Side-chain substitutions in a nanobody modelled against a WYL domain-containing protein

Target sequence: MNGLIAAAIEQRRLLKLVYSAGSRIVEPHVYGRTSDSKELLRCYQLAGESASRHRAGWKLLRARDVAAIEVLDVRFEPRAGYKPGDPAIRQVFARV

Starting nanobody (VHH) sequence: EVQLVESGGGLVQAGGSLRLSCAASGSISNRILLRWYRQAPGKQRELVASIISADDTNYVDSVKGRFTISRDNAENTLYLQMNSLKPEDTAVYYCWDLEFGPTVRQYWGQGTQVTVSS

Computed backbone of the complex, before any changes:
Amino acid sequence: MNGLIAAAIEQRRLLKLVYSAGSRIVEPHVYGRTSDSKELLRCYQLAGESASRHRAGWKLLRARDVAAIEVLDVRFEPRAGYKPGDPAIRQVFARV
Amino acid sequence: EVQLVESGGGLVQAGGSLRLSCAASGSISNRILLRWYRQAPGKQRELVASIISADDTNYVDSVKGRFTISRDNAENTLYLQMNSLKPEDTAVYYCWDLEFGPTVRQYWGQGTQVTVSS
């Protein structure tokens, strides 16, 4: 379990997530574990470094793939339409 | 470095309208999130509205249906159209910019006063 992700969700703060392919800025909404012990983060992505056509939108990210985390001093409100009961996330560590 | 300058504030009667503008200049980079905040005397600064794109906007409940946030990327300008103004909308309004660069940076404008008389 990554304590920075959980804390950011509880405080409703933006996260910068660094992956090998680049960085993302996200609104973390739900963090937890699947039935096969993978840790997933349901978040709304605001921006990324890649030239991706899908810069903003809902993402389901693997926590294991994150190389570095920065909790930003910027708050957010939970988005309408997020699904707090994501069936893929069997054990919830934190949710907004 | 980015400079933000708000304009369009003033005194207006309740029920009236104002349009705020926020012009950005300087070394503008990847602007990922733009917001309007406001601060009434003796109160904490509060979020009013946010925009990523024309299809991705958010508002606090107290201004929904009355205020519209928009942006003009060619002019690097953020707008707030304020309709059906109420005395409780009286505040200094600040624009805010979140930019993605080597570090993530926040920029604040100096603010513009909006006063709504009853």
């Amino acid at each position: 379990m990554n304590g920075l992700i959980a804390a950011a969700i509880e405080q409703r703060r933006l996260l910068k997530l660094v992956y090998s392919a680049g960085s993302r800025i996200v609104e973390p909404h739900v963090y937890g574990r699947t039935s096969d012990s993978k840790e997933l983060l349901r978040c709304y992505q605001l921006a990324g470094e890649s030239a991706s056509r899908h810069r903003a939108g809902w993402k389901l990210l693997r926590a294991r793939d994150v190389a570095a985390i920065e909790v930003l001093d910027v708050r957010f409100e939970p988005r309408a339409g997020y699904k707090p009961g994501d069936p893929a996330i069997r054990q919830v560590f934190a949710r907004v | 470095e980015v400079q933000l300058v708000e304009s369009g504030g003033g005194l207006v009667q309740a029920g009236g309208s104002l349009r705020l503008s926020c012009a950005a200049s300087g070394s503008i980079s990847n602007r990922i999130l733009l917001r309007w905040y406001r601060q009434a005397p003796g109160k904490q600064r509060e979020l009013v509205a946010s925009i990523i794109s024309a299809d991705d906007t958010n508002y606090v409940d107290s201004v929904k249906g009355r205020f519209t946030i928009s942006r003009d990327n060619a002019e690097n300008t953020l707008y707030l159209q304020m309709n059906s103004l109420k005395p409780e909308d009286t505040a200094v309004y600040y624009c805010w910019d979140l930019e993605f660069g080597p570090t993530v940076r926040q920029y604040w404008g100096q603010g513009t006063q909006v006063t709504v008389s009853s």

The site on the target spans strand residues, including Lys16, Ile25, Tyr44, Leu46 and Ala47, and loop residues, including Ala56 and the stretch from Leu72 to Arg79. The binder approaches it with all three of its complementarity-determining regions (CDRs). Residues are numbered sequentially along each chain, not by an antibody scheme.

All structures, and all gains, losses and neutral effects, are computed rather than measured. Each variant is built on and compared with the reference, the best design up to that point, which is initially the starting nanobody.

Predicted affinity is compromised by I32L. In CDR1, binder Ile32 packs against target Ile25 and Ala47, whereas leucine reaches only Ala47. The two side chains are the same size, so the position of the branch probably matters on this hydrophobic patch.

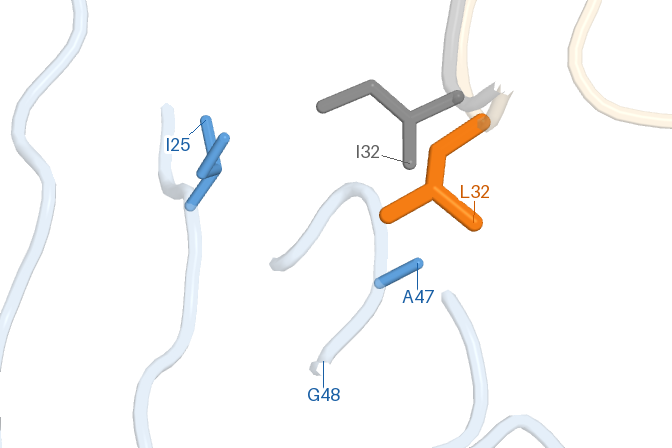
I32L beside target Ile25, Ala47 and Gly48, with the old side chain in gray, the new one in orange and target residues in blue. Here and below, any dashes link polar atoms that lie close in one sampled model; only those that persist from model to model count as bonds in the text.

The I52M variant roughly keeps its predicted affinity. Methionine at this CDR2 position lies against target Leu46 just as isoleucine does, so a longer, more flexible hydrophobic chain appears to add nothing. The reference stays as it is.

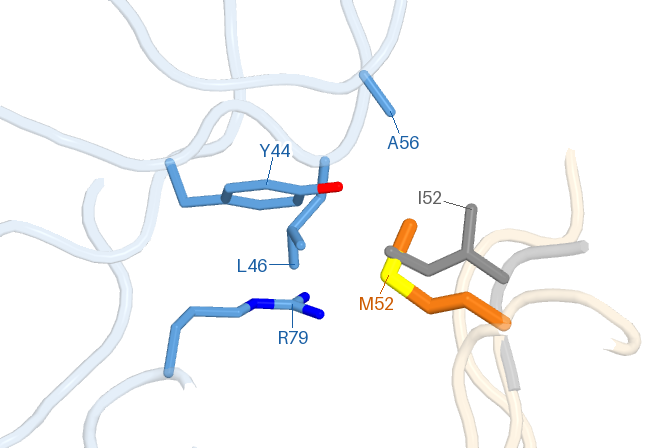
I52M with target Tyr44, Leu46, Ala56 and Arg79.

Against the reference, R35D+D56I computes as strongly negative for binding, and no reliable complex emerges. Binder Arg35 (CDR1) ordinarily hydrogen-bonds to the backbone of target Arg75. Binder Asp56 (CDR2) packs against and hydrogen-bonds to target Tyr44, and forms a salt bridge with Arg79. Neither replacement can reproduce those polar bonds, so either could be responsible.

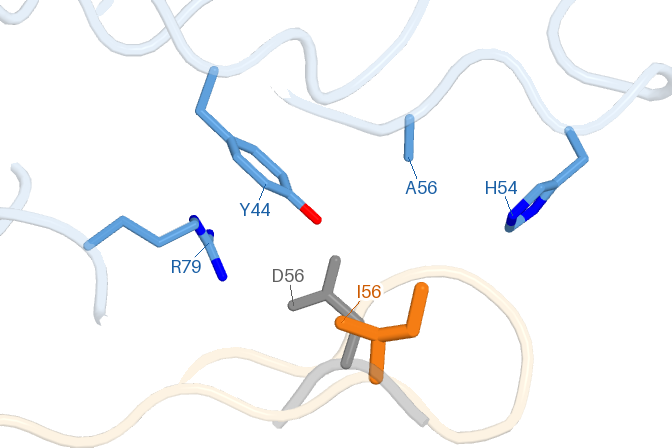
D56I with target Tyr44, His54, Ala56 and Arg79.

With L33F+R35D+D56Y in place, the binder is expected to bind far worse, and its placement is uncertain. Binder Leu33 (CDR1) only grazes target Leu46. The loss of Arg35 and Asp56 is a likelier cause than the added bulk at 33, although the effects cannot be separated.

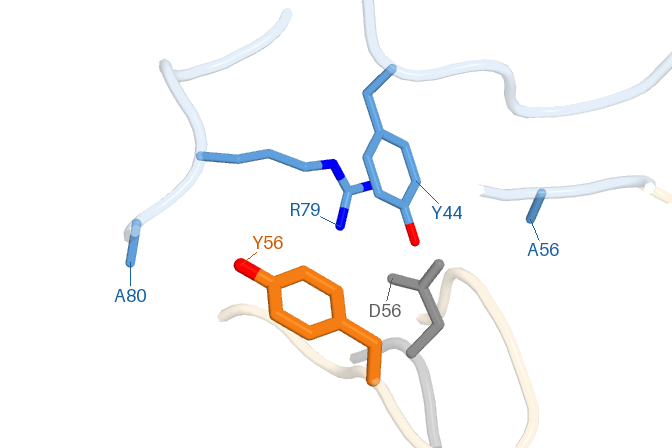
D56Y laid onto the reference pose, with target Tyr44, Ala56, Arg79 and Ala80.

The I32V variant is predicted to bind more strongly than the reference. Valine retains target Ile25 and Ala47 and adds Leu46, while binder Val104 in CDR3 now also meets Ile25. Valine keeps the β-branch that leucine lacks and is shorter than isoleucine, which may let the binder settle closer. This variant becomes the reference.

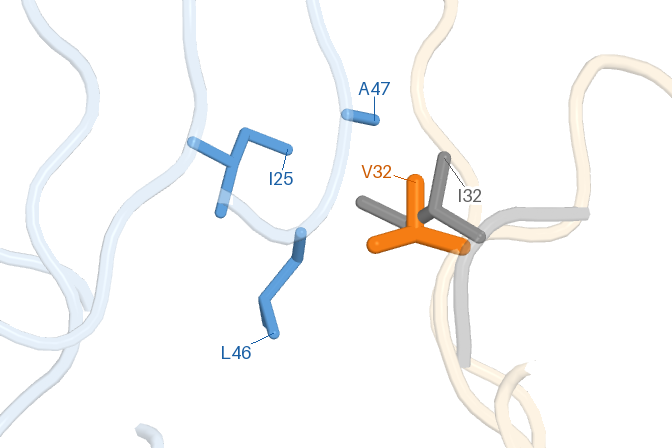
I32V with target Ile25, Leu46 and Ala47.

Predicted affinity is severely compromised by I52L+L98N+F100L, which yields no dependable binding mode. In the reference, Ile52 contacts target Leu46. In CDR3, Leu98 sits at the edge of target Leu14 and Val74, and Phe100 spreads over Lys16, Ser23, Ile25 and Ala47 through Glu49. A polar residue at 98 or reduced coverage at 100 could each contribute.

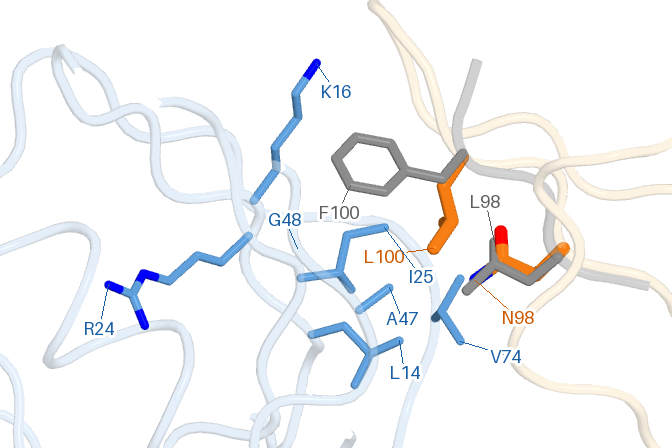
F100L and L98N laid onto the reference pose, with target Leu14, Lys16, Ile25, Ala47 and Val74.

The V32F+R35I+N58Q variant loses much of its predicted affinity and cannot be positioned with confidence. Phenylalanine may be too large for the space Val32 occupies against target Ile25, Leu46 and Ala47, and isoleucine cannot supply the hydrogen bond to Arg75. Binder Asn58 (CDR2) only brushes target Arg79, and the effect of replacing it is masked here.

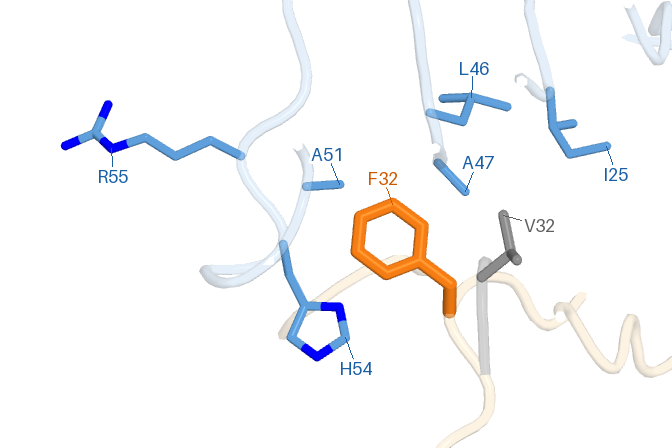
V32F with target Ile25, Leu46, Ala47, His54 and Arg55.

The computed outcome for I52T+F100D+R105G is essentially flat, and the reference is retained. Asp100 gives up most of the surface covered by the phenyl ring, but stays against target Ile25 and gains a salt bridge with Lys16. Thr52 still packs against Leu46, while position 105 makes no stable target contact before or after. Binder Asp56 loses its salt bridge with Arg79, so gains and losses may cancel.

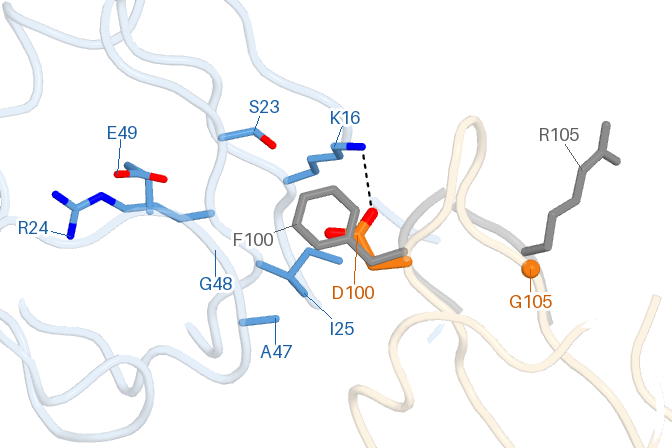
F100D and R105G with target Lys16, Ser23, Ile25, Ala47 and Glu49.

With I52T alone, the binder is expected to bind about as well as the reference, which remains unchanged. Threonine makes only glancing contact with target Leu46, Ala56 and Arg79. Binder Asp56 again loses its salt bridge, Phe100 leaves Glu49, and Val104 leaves Ile25. The contacts do not explain why these losses cost so little.

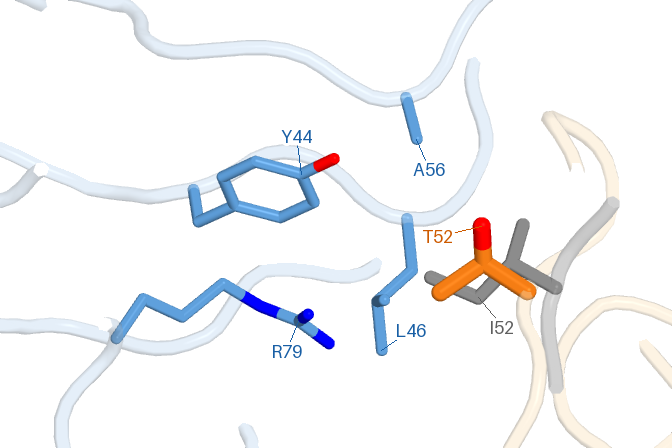
I52T with target Tyr44, Leu46, Ala56 and Arg79.

The L98V+F100L+V104A variant is predicted to bind much less strongly than the reference, with no well-defined complex. Each substitution shrinks a hydrophobic CDR3 side chain: Leu98 near target Leu14 and Val74, Phe100 over Ile25 and its neighbours, and Val104 against Ile25 and Leu72. Together they may leave this surface underpacked.

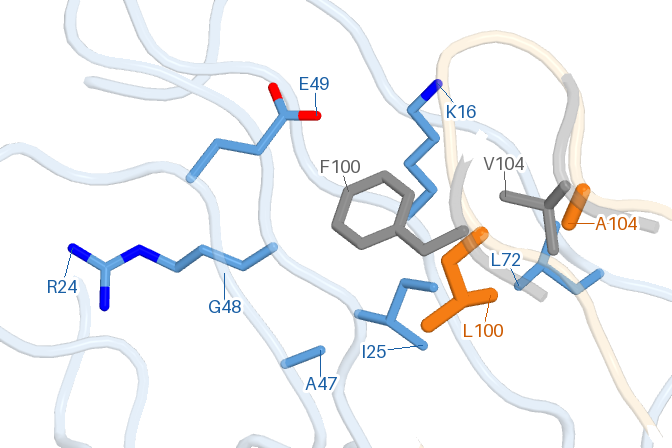
F100L and V104A laid onto the reference pose, with target Lys16, Ile25, Ala47, Glu49 and Leu72.

Predicted affinity falls sharply with D56W, and the binder has no reliable placement. A bulky, neutral indole replaces the carboxylate that bonds to target Tyr44 and Arg79. Because the salt bridge can lapse at little cost, as with I52T, crowding or loss of the Tyr44 hydrogen bond is the likelier cause.

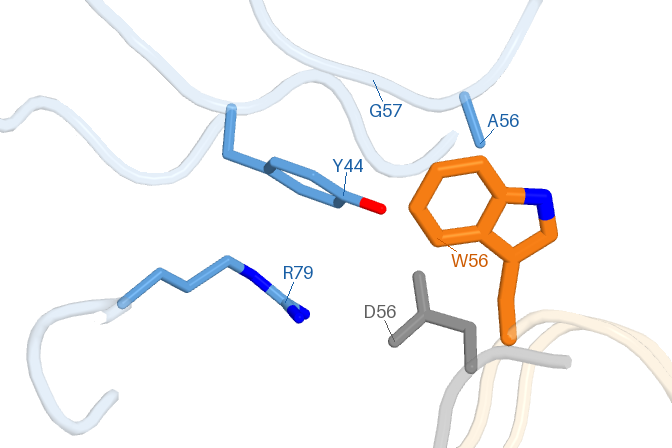
D56W with target Tyr44, Ala56, Gly57 and Arg79.

The L33H+L98F+F100V variant suffers a large loss of predicted affinity and gives no trustworthy pose. It puts a polar ring near target Leu46, enlarges the side chain beside Leu14 and Val74, and shrinks the one covering Ile25. The loss cannot be assigned to any one of these.

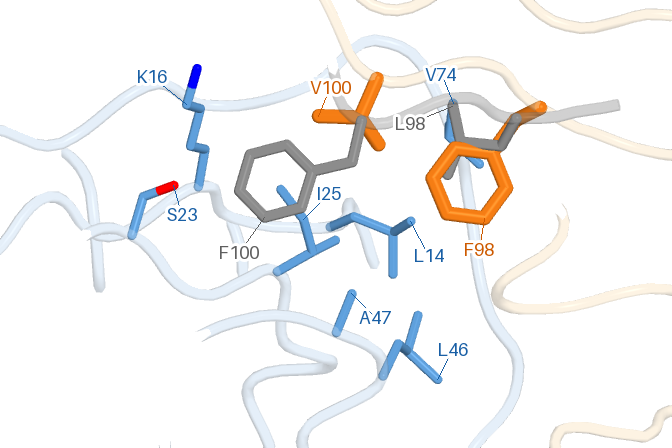
F100V and L98F with target Leu14, Lys16, Ile25, Ala47 and Val74.

Relative to the reference, R35P computes as strongly negative for binding, leaving the pose unresolved. Proline cannot donate the hydrogen bond to the backbone of target Arg75, and it may also distort the binder's own backbone. Aspartate and isoleucine at 35 accompany similar losses, consistent with a need for arginine's long hydrogen-bond donor.

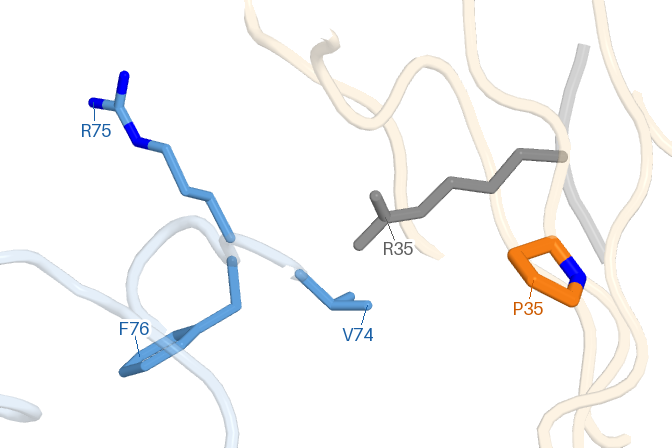
R35P with target Val74, Arg75 and Phe76.

With D56W+L98N+F100Y in place, the binder is expected to bind far worse, and no convincing complex forms. D56W alone suffices for such a loss. The variant therefore says little about asparagine near target Val74 or tyrosine near Lys16 and Ile25.

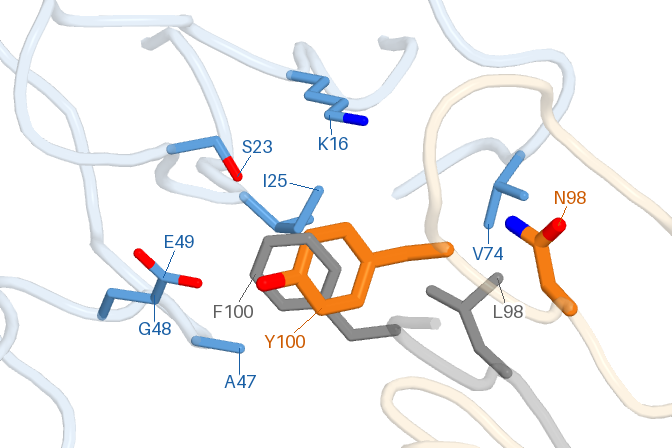
F100Y and L98N with target Lys16, Ser23, Ile25, Glu49 and Val74.

The L98K variant is predicted to bind much more weakly than the reference and lacks a settled pose. Leu98 makes only marginal contact with target Leu14 and Val74, so lost packing hardly explains the effect. Lysine may bring a charge into nonpolar surroundings, but asparagine, valine and phenylalanine also appear only in variants with large losses. Leucine may therefore help to shape CDR3.

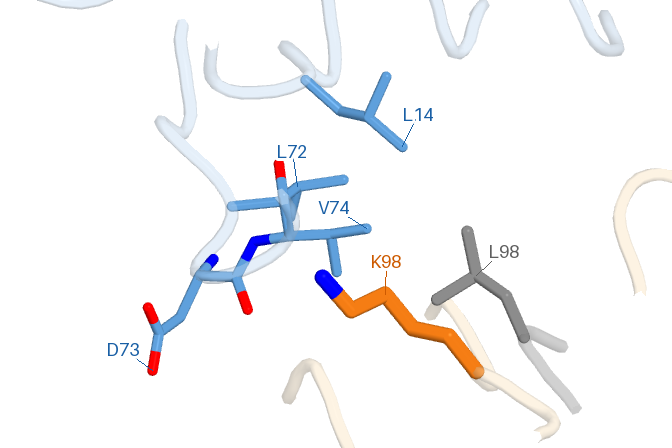
L98K laid onto the reference pose, with target Leu14, Leu72, Asp73 and Val74.

Predicted affinity is improved by I52L+F100D. Leu52 maintains the packing against target Leu46, and Asp100 trades broad aromatic contact for a salt bridge with Lys16 while still touching Ile25. Binder Val104 loses Ile25, but the Asp56 salt bridge survives, unlike in I52T+F100D+R105G. The new charge pair is a plausible source of the gain, although neither substitution is tested alone. This variant becomes the reference.

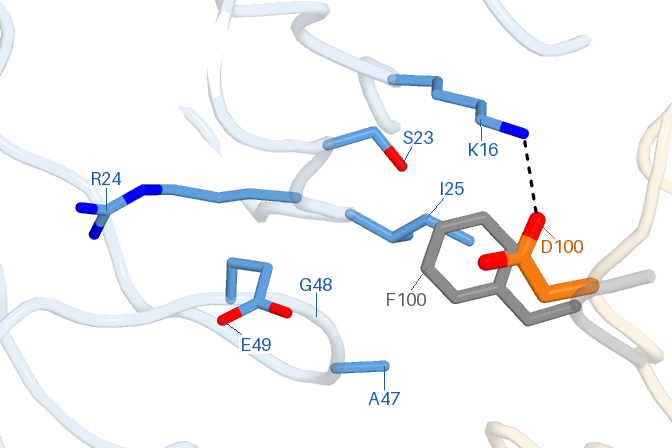
F100D with target Lys16, Ser23, Ile25, Ala47 and Glu49.

The V32I+L52T+G101D variant loses predicted affinity. Ile32 touches the same target residues as valine, but Thr52 only skims Tyr44, Leu46 and Arg79, and the Asp56 salt bridge disappears. In CDR3, the backbone of Gly101 hydrogen-bonds to target Lys16, whereas Asp101 makes no lasting contact. Glycine may permit a backbone geometry that aspartate disfavors, and the return to isoleucine may also contribute.

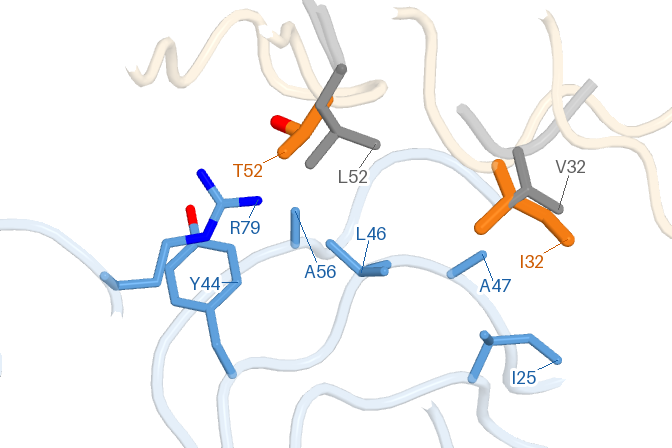
V32I and L52T with target Ile25, Tyr44, Leu46, Ala47 and Arg79.

The computed outcome for L52T+N58Q+E99R is positive for binding. Thr52 shifts from target Leu46 to Tyr44, packing against it and forming a hydrogen bond. Gln58, longer than asparagine, hydrogen-bonds to the backbone of target Glu77 and Pro78 and lies against Arg79. Position 99 in CDR3 has no persistent target contact with either side chain. Binder Leu33 now packs against Leu46 and binder Ala54 against target Ala56, while the Asp56 salt bridge is lost. The new hydrogen bonds probably outweigh that loss, but no substitution can be credited individually. This variant becomes the reference.

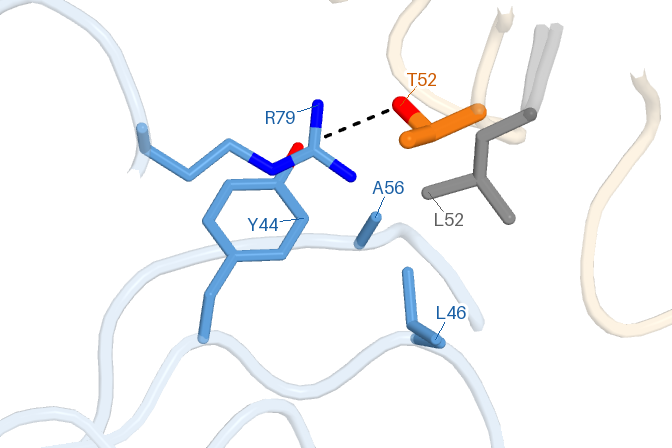
L52T with target Tyr44, Leu46, Ala56 and Arg79.

The best design overall thus carries I32V+I52T+N58Q+E99R+F100D. It has a confidently modelled interface and is predicted to bind far better than the starting nanobody.

Final sequence: EVQLVESGGGLVQAGGSLRLSCAASGSISNRVLLRWYRQAPGKQRELVASITSADDTQYVDSVKGRFTISRDNAENTLYLQMNSLKPEDTAVYYCWDLRDGPTVRQYWGQGTQVTVSS

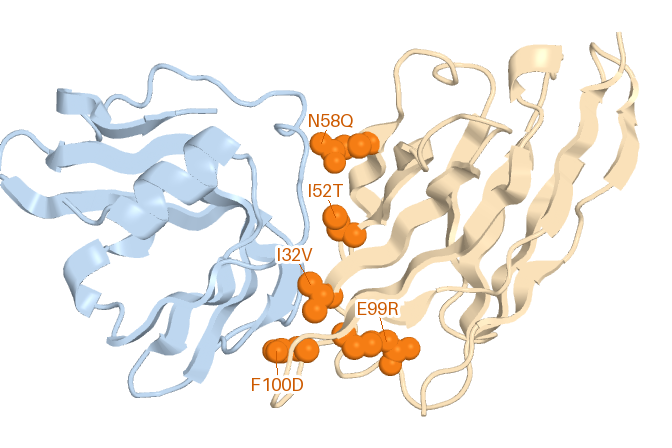
The final complex, with the target in pale blue, the binder in pale orange and side chains that differ from the start as orange spheres.

For this target, the predictions favor a hydrophobic core flanked by polar bonds, many of them to the target's backbone. The patch formed by target Ile25, Leu46 and Ala47 suits a small β-branched valine at binder position 32, supported by Leu33. Along the target's Leu72 to Arg75 stretch, the binder keeps Arg35 and Gln106 as hydrogen-bond partners, Trp96 and Val104 for packing, and Leu98 alongside, although Trp96 and Gln106 are never varied. Target Lys16 is well matched by Asp100 next to Gly101. Target Tyr44 favors small polar partners at 56 and, in the final combination, at 52, with Gln58 reaching the backbone of Glu77 and Pro78. Position 52 otherwise tolerates several side chains, and the salt bridge to Arg79 appears dispensable. The predictions argue against replacing Arg35 or Leu98, placing bulky or hydrophobic residues at 56, and using anything larger than valine at 32.